How does a small helical protein hold on to two loose ends? At this site, both ends of the target chain lie beside a patch of nonpolar strand residues. The loops offer aromatic rings, a few charges and exposed backbone, so a binder has to cover greasy surface while keeping polar groups satisfied.

The target is the malonate decarboxylase-specific holo-ACP synthase of Mycolicibacterium, or possibly one domain of it. All the structures and binding effects here are inferred by computation; none has been observed experimentally.

The target sequence is: MSTTYVPLTLGELVAHLRELGDAPVRGLSGNVHSHRAFYDRSATEPTDDVRNGAWLAEAYSAEIDTPLPGYGGGQYRVSADKVVYYARYGHDGPVIIGFERAADGVHELVLLDDRYRL

We start from this 71-residue minibinder: SLNNYTKDDLKAMLEAQFGGEELTDEEIDVVVDIMEEKMEEYGLSPVEAFALVVMKLDEVKEIAEETLANQ

Here is the predicted structure of the unmutated complex.
């Protein structure tokens, strides 16, 4: 369980999911795509499903280093080094900054809206 | 309620994450001020402001470097 929340790369997300093992996680689909037309970022497709951490880690790991059609055209490459947003394909959304275990034992995402300006 | 932190708390978070590598000690002091400004402006917790800094680090570094250059 992490008490420090920071934006996660896909690789860091996978590592955390592996540590969770059989623990249930709500909200993660295992599917990755570009964050809109920002090819230096990732987004994972939202879902209401609950799946175990190890399964999710395998699903996301299988996508690393694969090419996909990009939302803005051209080729998007899934990479462990890219920060992961929580957003439907072609849509904006917050960034994933961590997990919290709910009272029912299911791990939930902690999200941050990155539209704040410096 | 958003004032239950100290500057030393924020500095410690930044030093743990960036000290001696991504940010100089002088830059860290500027970034503490940036975090406080965003906490007040947007009602962010220290953790949320820290996450914002991590996410926008390049932009934060540019601001800090410019701030120091104008001193």
């Amino acid at each position: 369980m992490s008490t420090t929340y920071v934006p996660l790369t896909l690789g860091e997300l996978v590592a955390h999911l592996r540590e969770l093992g059989d623990a249930p996680v709500r909200g993660l689909s295992g599917n990755v795509h570009s964050h809109r037309a920002f090819y230096d970022r990732s987004a994972t497709e939202p879902t209401d499903d609950v799946r175990n951490g190890a399964w999710l880690a395998e699903a996301y790991s299988a996508e690393i280093d694969t090419p996909l059609p990009g939302y803005g055209g051209g080729q998007y490459r899934v990479s462990a080094d890219k920060v992961v947003y929580y957003a439907r394909y072609g849509h904006d959304g917050p960034v994933i900054i961590g997990f919290e275990r709910a009272a029912d034992g299911v791990h939930e995402l902690v999200l941050l809206d990155d539209r704040y300006r410096l | 309620s958003l004032n239950n932190y100290t500057k030393d708390d924020l500095k410690a978070m930044l030093e743990a994450q960036f000290g001696g590598e991504e940010l100089t000690d002088e830059e860290i002091d500027v970034v503490v001020d940036i975090m406080e400004e965003k906490m007040e402006e947007y009602g962010l917790s220290p953790v949320e402001a820290f996450a914002l800094v991590v996410m926008k680090l390049d932009e934060v570094k540019e601001i800090a470097e410019e701030t120091l250059a104008n001193q």

The binder's third helix lies across the target's Y5, V6 and P7, its strand residues V95, I97 and L112, and its tail, which runs from D114 to the final residue, L118. The binder's K38 and Y42, on the second helix, also meet that tail. Each new design makes replacements in the best design so far and is compared with it.

## Design 1: V47->Y

We begin with V47->Y on the binder's third helix, and the design ranks higher. Valine touches only the target's Y5, whereas tyrosine also reaches S2 and T3. Elsewhere, the binder's L52 and M55 take up contact with the target's L112 as E48 gives it up. The larger side chain probably helps by covering more of the target's N-terminal loop. We carry Y47 forward.

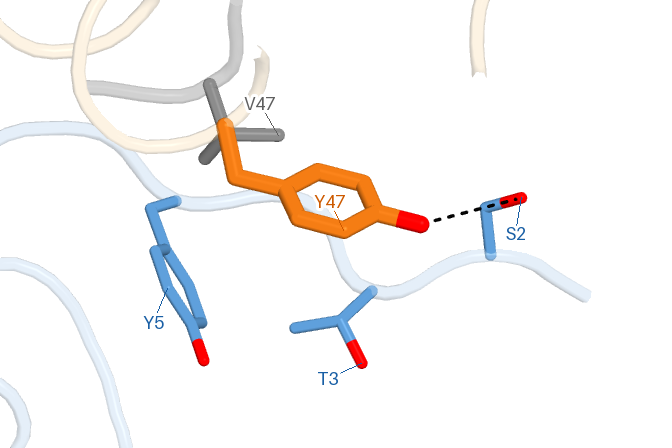
V47->Y beside the target's S2, T3 and Y5, with the old side chain in gray, the new one in orange and target residues in blue. These views use one predicted model apiece and draw its polar contacts as dashes; the description keeps to bonds found in a majority of the models.

## Design 2: L44->I, Y47->H and K56->F

With L44->I, Y47->H and K56->F together, the ranking is essentially unchanged. Isoleucine lies against the target's Y116, as leucine does. Histidine keeps the target's Y5 but loses S2 and T3. Phenylalanine gives up lysine's hydrogen bonds to the target backbone at D114 and Y116, and rests against R117 and L118. Gains and losses may be cancelling, but we cannot separate them. We stay with design 1.

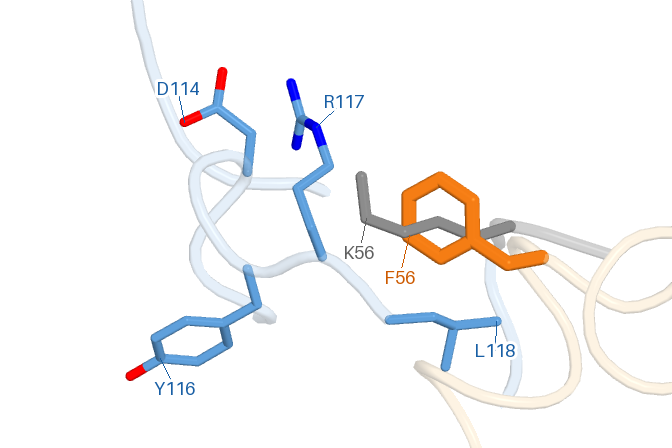
K56->F with the target's D114, Y116, R117 and L118.

## Design 3: L52->H

On its own, L52->H ranks lower. The binder's leucine nestles among the target's L112, Y116 and L118, and with histidine there, no reliable bound arrangement emerges. A polar ring may be a poor substitute for leucine in this particular setting, though we have no trustworthy contacts to check that against. We keep design 1.

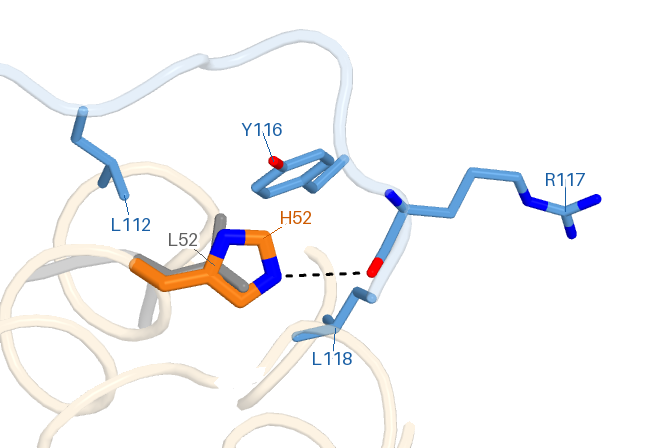
L52->H with the target's L112, Y116, R117 and L118.

## Design 4: Q17->R, E48->Q and L52->H

The combination of Q17->R, E48->Q and L52->H is predicted to improve binding. On the binder's first helix, glutamine 17 only grazes the target's V6, and arginine finds no lasting partner. Glutamate 48 hardly meets the target, but glutamine forms a hydrogen bond to the backbone of its L111. An amide can donate such a bond, which a charged carboxylate cannot.

Histidine 52 now lies against the target's Y116 and R117 and hydrogen-bonds to the R117 backbone. So a replacement that ranks lower alone can belong to a better combination. Perhaps Q48 seats the helix in a way that suits histidine, but no single replacement can claim the gain. All three go forward.

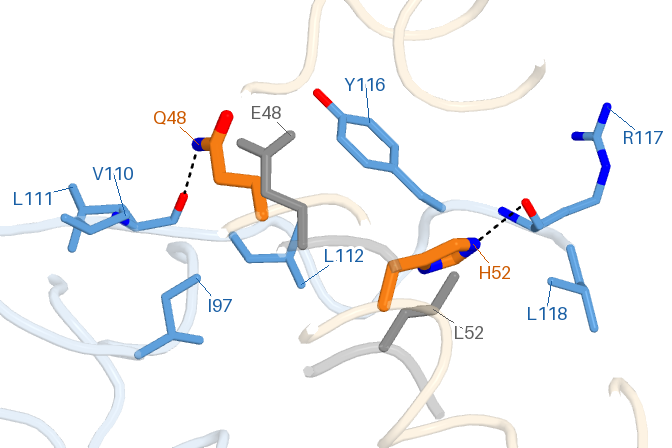
L52->H and E48->Q among the target's I97, V110, L111, L112, Y116, R117 and L118.

## Design 5: E59->Q

Next comes E59->Q, which ranks lower. Both side chains touch the target's L118, so the contacts do not explain the difference. What disappears is a negative charge, which may be useful near the target's R117 or the binder's own lysines. Design 4 remains the best design so far.

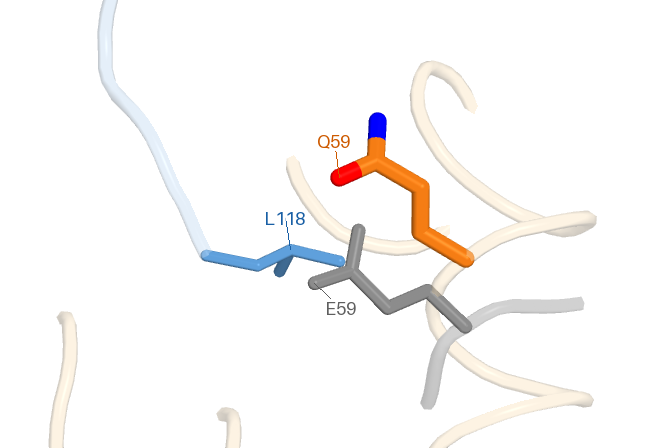
E59->Q next to the target's L118.

## Design 6: Y42->M

Y42->M is predicted to impair binding severely. The binder's tyrosine does two jobs, lying against the target's Y116 and hydrogen-bonding to the backbone of R117. Methionine has neither the ring nor the hydroxyl, and the model can no longer place the binder with confidence. Either feature could be the one that matters. We keep tyrosine.

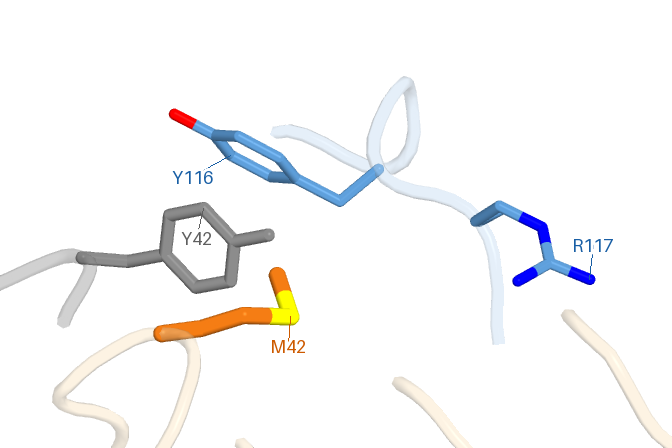
Y42->M with the target's Y116 and R117.

## Design 7: Y47->F

Removing a hydroxyl with Y47->F gives a design that ranks higher. By this stage, the binder's tyrosine only brushes the target's I97. Phenylalanine settles against I97 and V110 on the strands, and also meets M1 and V6. The likely reason is that a plain ring can enter this nonpolar patch without burying a polar group. F47 is carried forward.

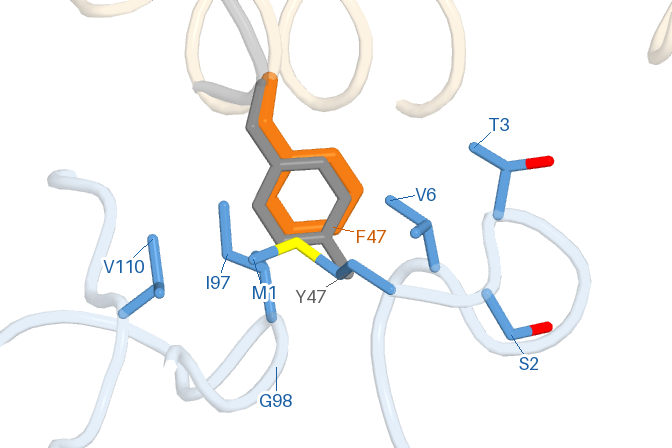
Y47->F among the target's M1, S2, T3, V6, I97, G98 and V110.

## Design 8: F50->A

Binding is predicted to improve with F50->A. The binder's phenylalanine touches the target's T3, while alanine sits against Y5. The first helix now joins in: the binder's M13 and R17 both meet that same tyrosine, and R17 hydrogen-bonds to the target backbone at T4.

Some contact with the target's V6 and V95 is lost, but removing the bulky ring seems to let its N-terminal loop settle between the helices. Notice that R17, idle when it arrived, now has a role. This becomes the best design so far.

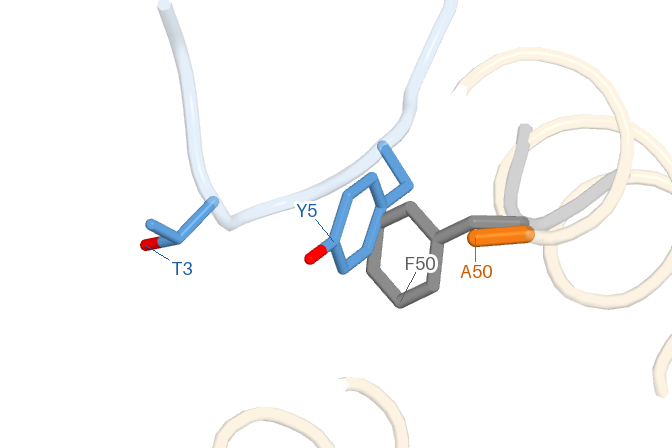
F50->A beside the target's T3 and Y5.

## Design 9: K38->W, F47->L and Q48->M

Making K38->W, F47->L and Q48->M at once, we get a design that ranks far lower. Before the change, the binder's K38 hydrogen-bonds to the target backbone at R117 and L118, Q48 does so at L111, and F47 covers Y5, I97 and V110. Afterwards there is no dependable model of the complex. Trading polar anchors for greasy side chains is a plausible cause, as is losing the ring at 47. We keep none of the three.

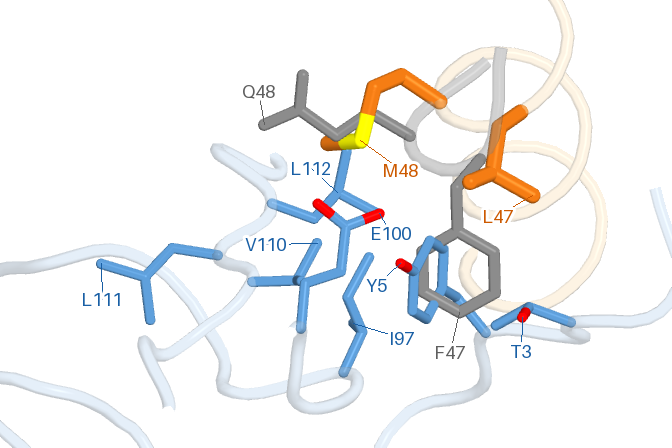
Q48->M and F47->L with the target's T3, Y5, I97, E100, V110, L111 and L112.

## Design 10: M55->L, E59->P and V60->A

Together, M55->L, E59->P and V60->A are predicted to impair binding greatly. Leucine keeps methionine's contact with the target's P7 but misses D114. Positions 59 and 60 still touch the target's L118, while farther away the binder's R17 and A50 let go of the N-terminal loop. Proline lacks the backbone NH that a helix needs and may distort this one, although the three effects are entangled. Design 8 stays.

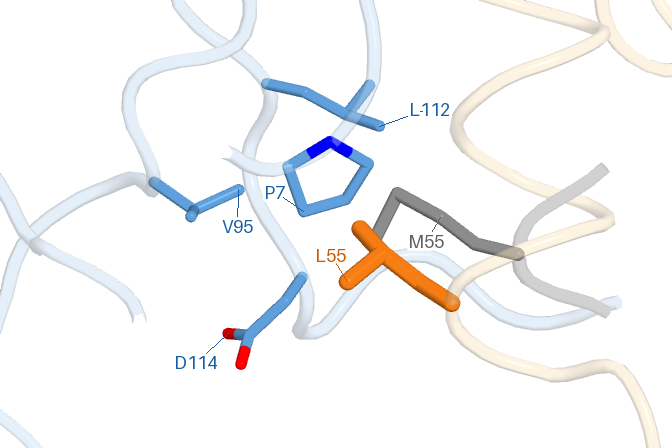
M55->L with the target's P7, V95, L112 and D114.

## Design 11: K38->E

The charge reversal K38->E ranks far lower. The binder's lysine donates hydrogen bonds to the target backbone at R117 and L118, where the modelled chain ends in a carboxylate. Glutamate cannot donate them and would be expected to repel that terminus, which may be why no convincing complex appears. We retain lysine.

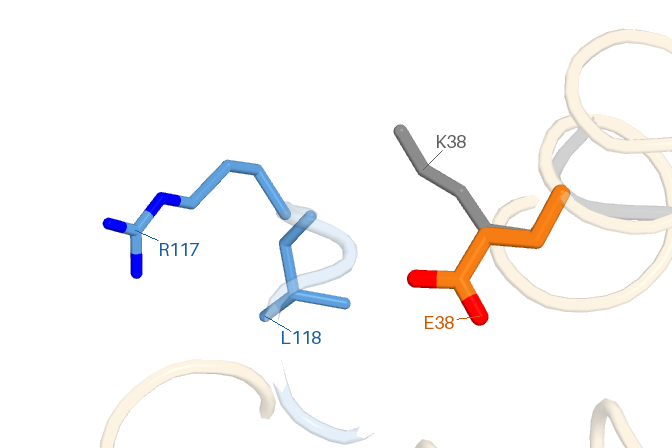
K38->E, laid onto the earlier design's pose, with the target's R117 and L118.

## Design 12: F47->I, Q48->E and V54->F

For F47->I, Q48->E and V54->F, the ranking is much lower. The binder's position on the target becomes uncertain, so we can reason only from the old contacts. Isoleucine removes the ring from the target's I97 and V110, glutamate removes the donor to its L111 backbone, and phenylalanine may crowd its Y5, where valine fits. Any of these could contribute, and all are dropped.

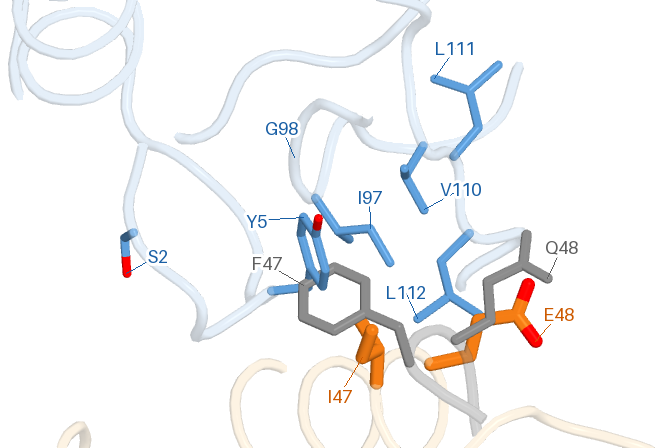
F47->I and Q48->E with the target's S2, Y5, I97, G98, V110, L111 and L112.

## Design 13: Q48->V

Taken alone, Q48->V is predicted to impair binding. The binder's glutamine lies along the target's I97 and V110 and reaches the L111 backbone. Valine touches Y5 and I97 but cannot make that hydrogen bond, and the binder's M13 loses the target's Y5 as well. Even beside nonpolar strand residues, a long side chain with a polar tip appears preferable. Q48 stays.

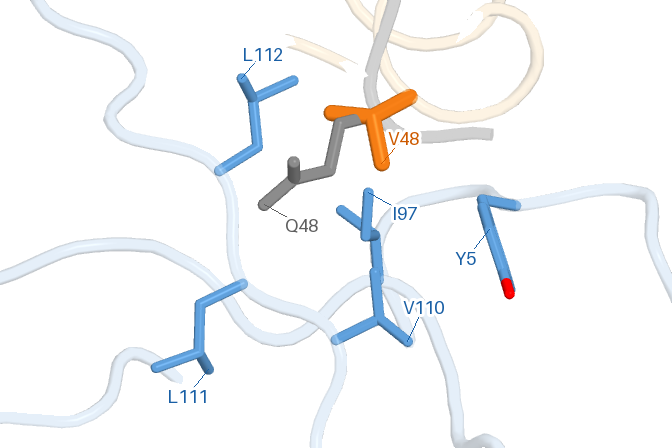
Q48->V with the target's Y5, I97, V110, L111 and L112.

## Design 14: E59->L

With E59->L, the design ranks far lower. Leucine still touches the target's L118, but the grip on the tail shifts. The binder's K38 and Y42 lose their hydrogen bonds to the target's R117 backbone, Y42 moves to L118, and L44 leaves Y116. Since glutamine also ranks lower here, the negative charge may help organize this region indirectly. We keep glutamate.

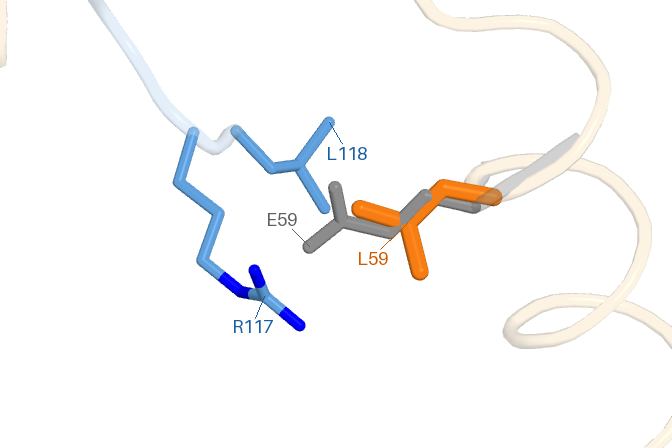
E59->L with the target's R117 and L118.

## Design 15: L44->F

In the binder loop before the third helix, L44->F is predicted to impair binding substantially. Phenylalanine keeps leucine's contact with the target's Y116 and adds L112. Yet the binder's K38 loses its hydrogen bond to the target's R117, and H52 no longer packs against that residue. The ring may push the tail out of place, so extra contact need not mean a better fit. Leucine stays.

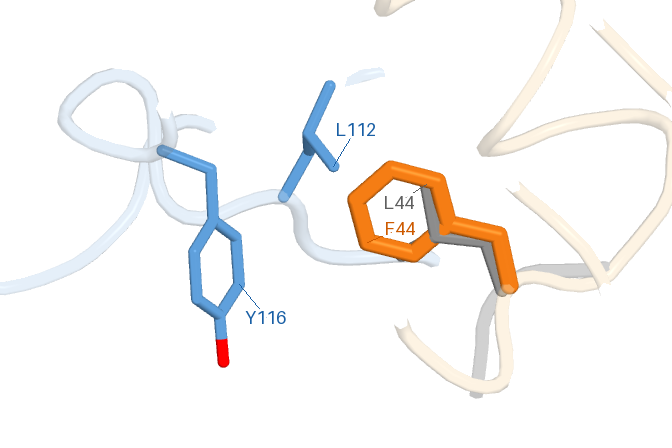
L44->F with the target's L112 and Y116.

## Design 16: K56->I

K56->I ranks far lower. The binder's lysine runs along the target's L118 and hydrogen-bonds to the Y116 backbone; with isoleucine, no bound arrangement is credible. That bond may not be the whole explanation, because design 2 holds its rank with phenylalanine here, albeit in a different background. Isoleucine's short, branched shape may also fit poorly. We keep lysine.

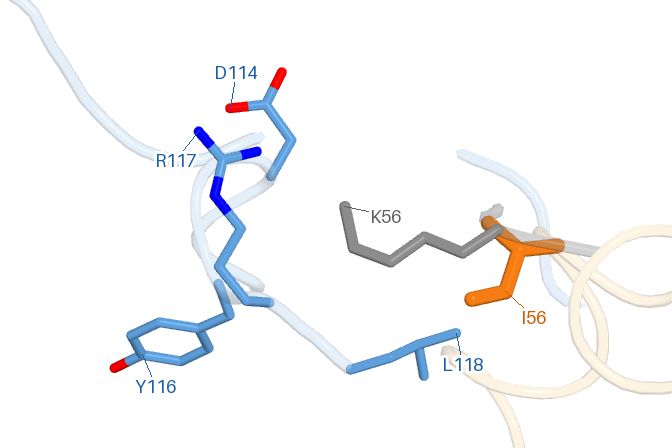
K56->I, laid onto the earlier design's pose, with the target's D114, Y116, R117 and L118.

## Design 17: K38->L

The prediction for K38->L is that binding is badly impaired. Leucine could in principle lie against the target's L118, but it cannot make lysine's hydrogen bonds to the R117 and L118 backbone, and the complex again becomes uncertain. Read alongside glutamate and tryptophan at this position, this suggests a need for a positively charged donor. The replacement is dropped.

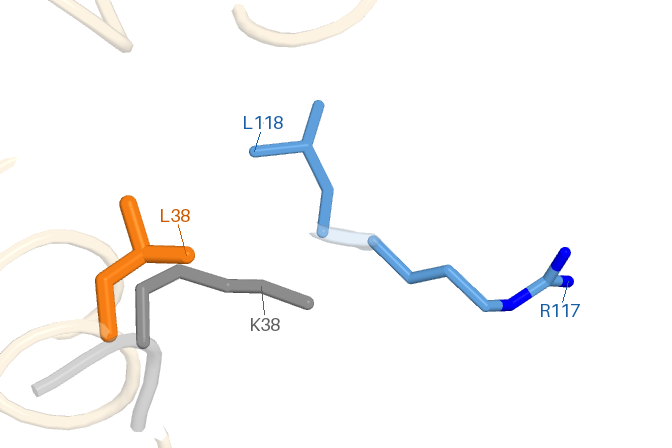
K38->L with the target's R117 and L118.

## What this target wants from a binder

The best design overall is design 8, which ranks far higher than the start and has a confidently predicted interface. Its net replacements are Q17->R, V47->F, E48->Q, F50->A and L52->H.

Its sequence is: SLNNYTKDDLKAMLEARFGGEELTDEEIDVVVDIMEEKMEEYGLSPFQAAAHVVMKLDEVKEIAEETLANQ

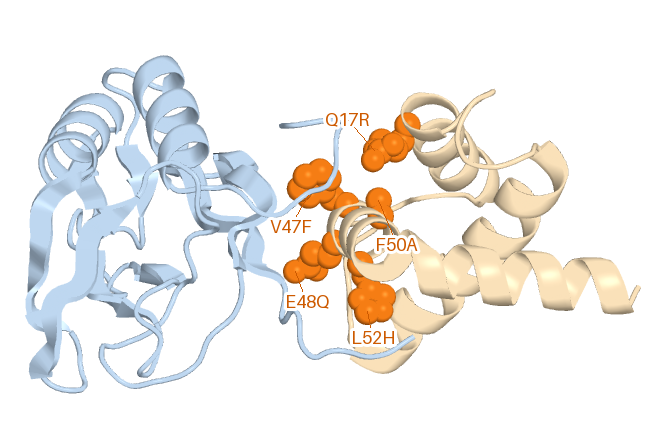
The whole final complex, with the target in pale blue, the binder in pale orange and the side chains that differ from the start as orange spheres.

At the target's tail, the predictions favor a binder that hydrogen-bonds to exposed backbone, using lysine at 38 and 56 and tyrosine at 42. Histidine at 52 joins them, though it is favored only in combination. Leucine at 44 supports the target's Y116, and glutamate at 59 is preferred to the neutral side chains tried.

Over the target's I97 and V110, the predictions favor a nonpolar ring at binder position 47 and a glutamine at 48 that reaches the L111 backbone. Around the target's Y5, they favor a small residue at binder position 50, leaving room for M13 and R17 to close in.

They argue against swapping the polar anchors for aliphatic side chains, putting an acid at 38, adding a ring at 44 and, less certainly, placing proline in the third helix. The favored binder covers the strands, makes room for one end of the target chain and pins the other by its backbone.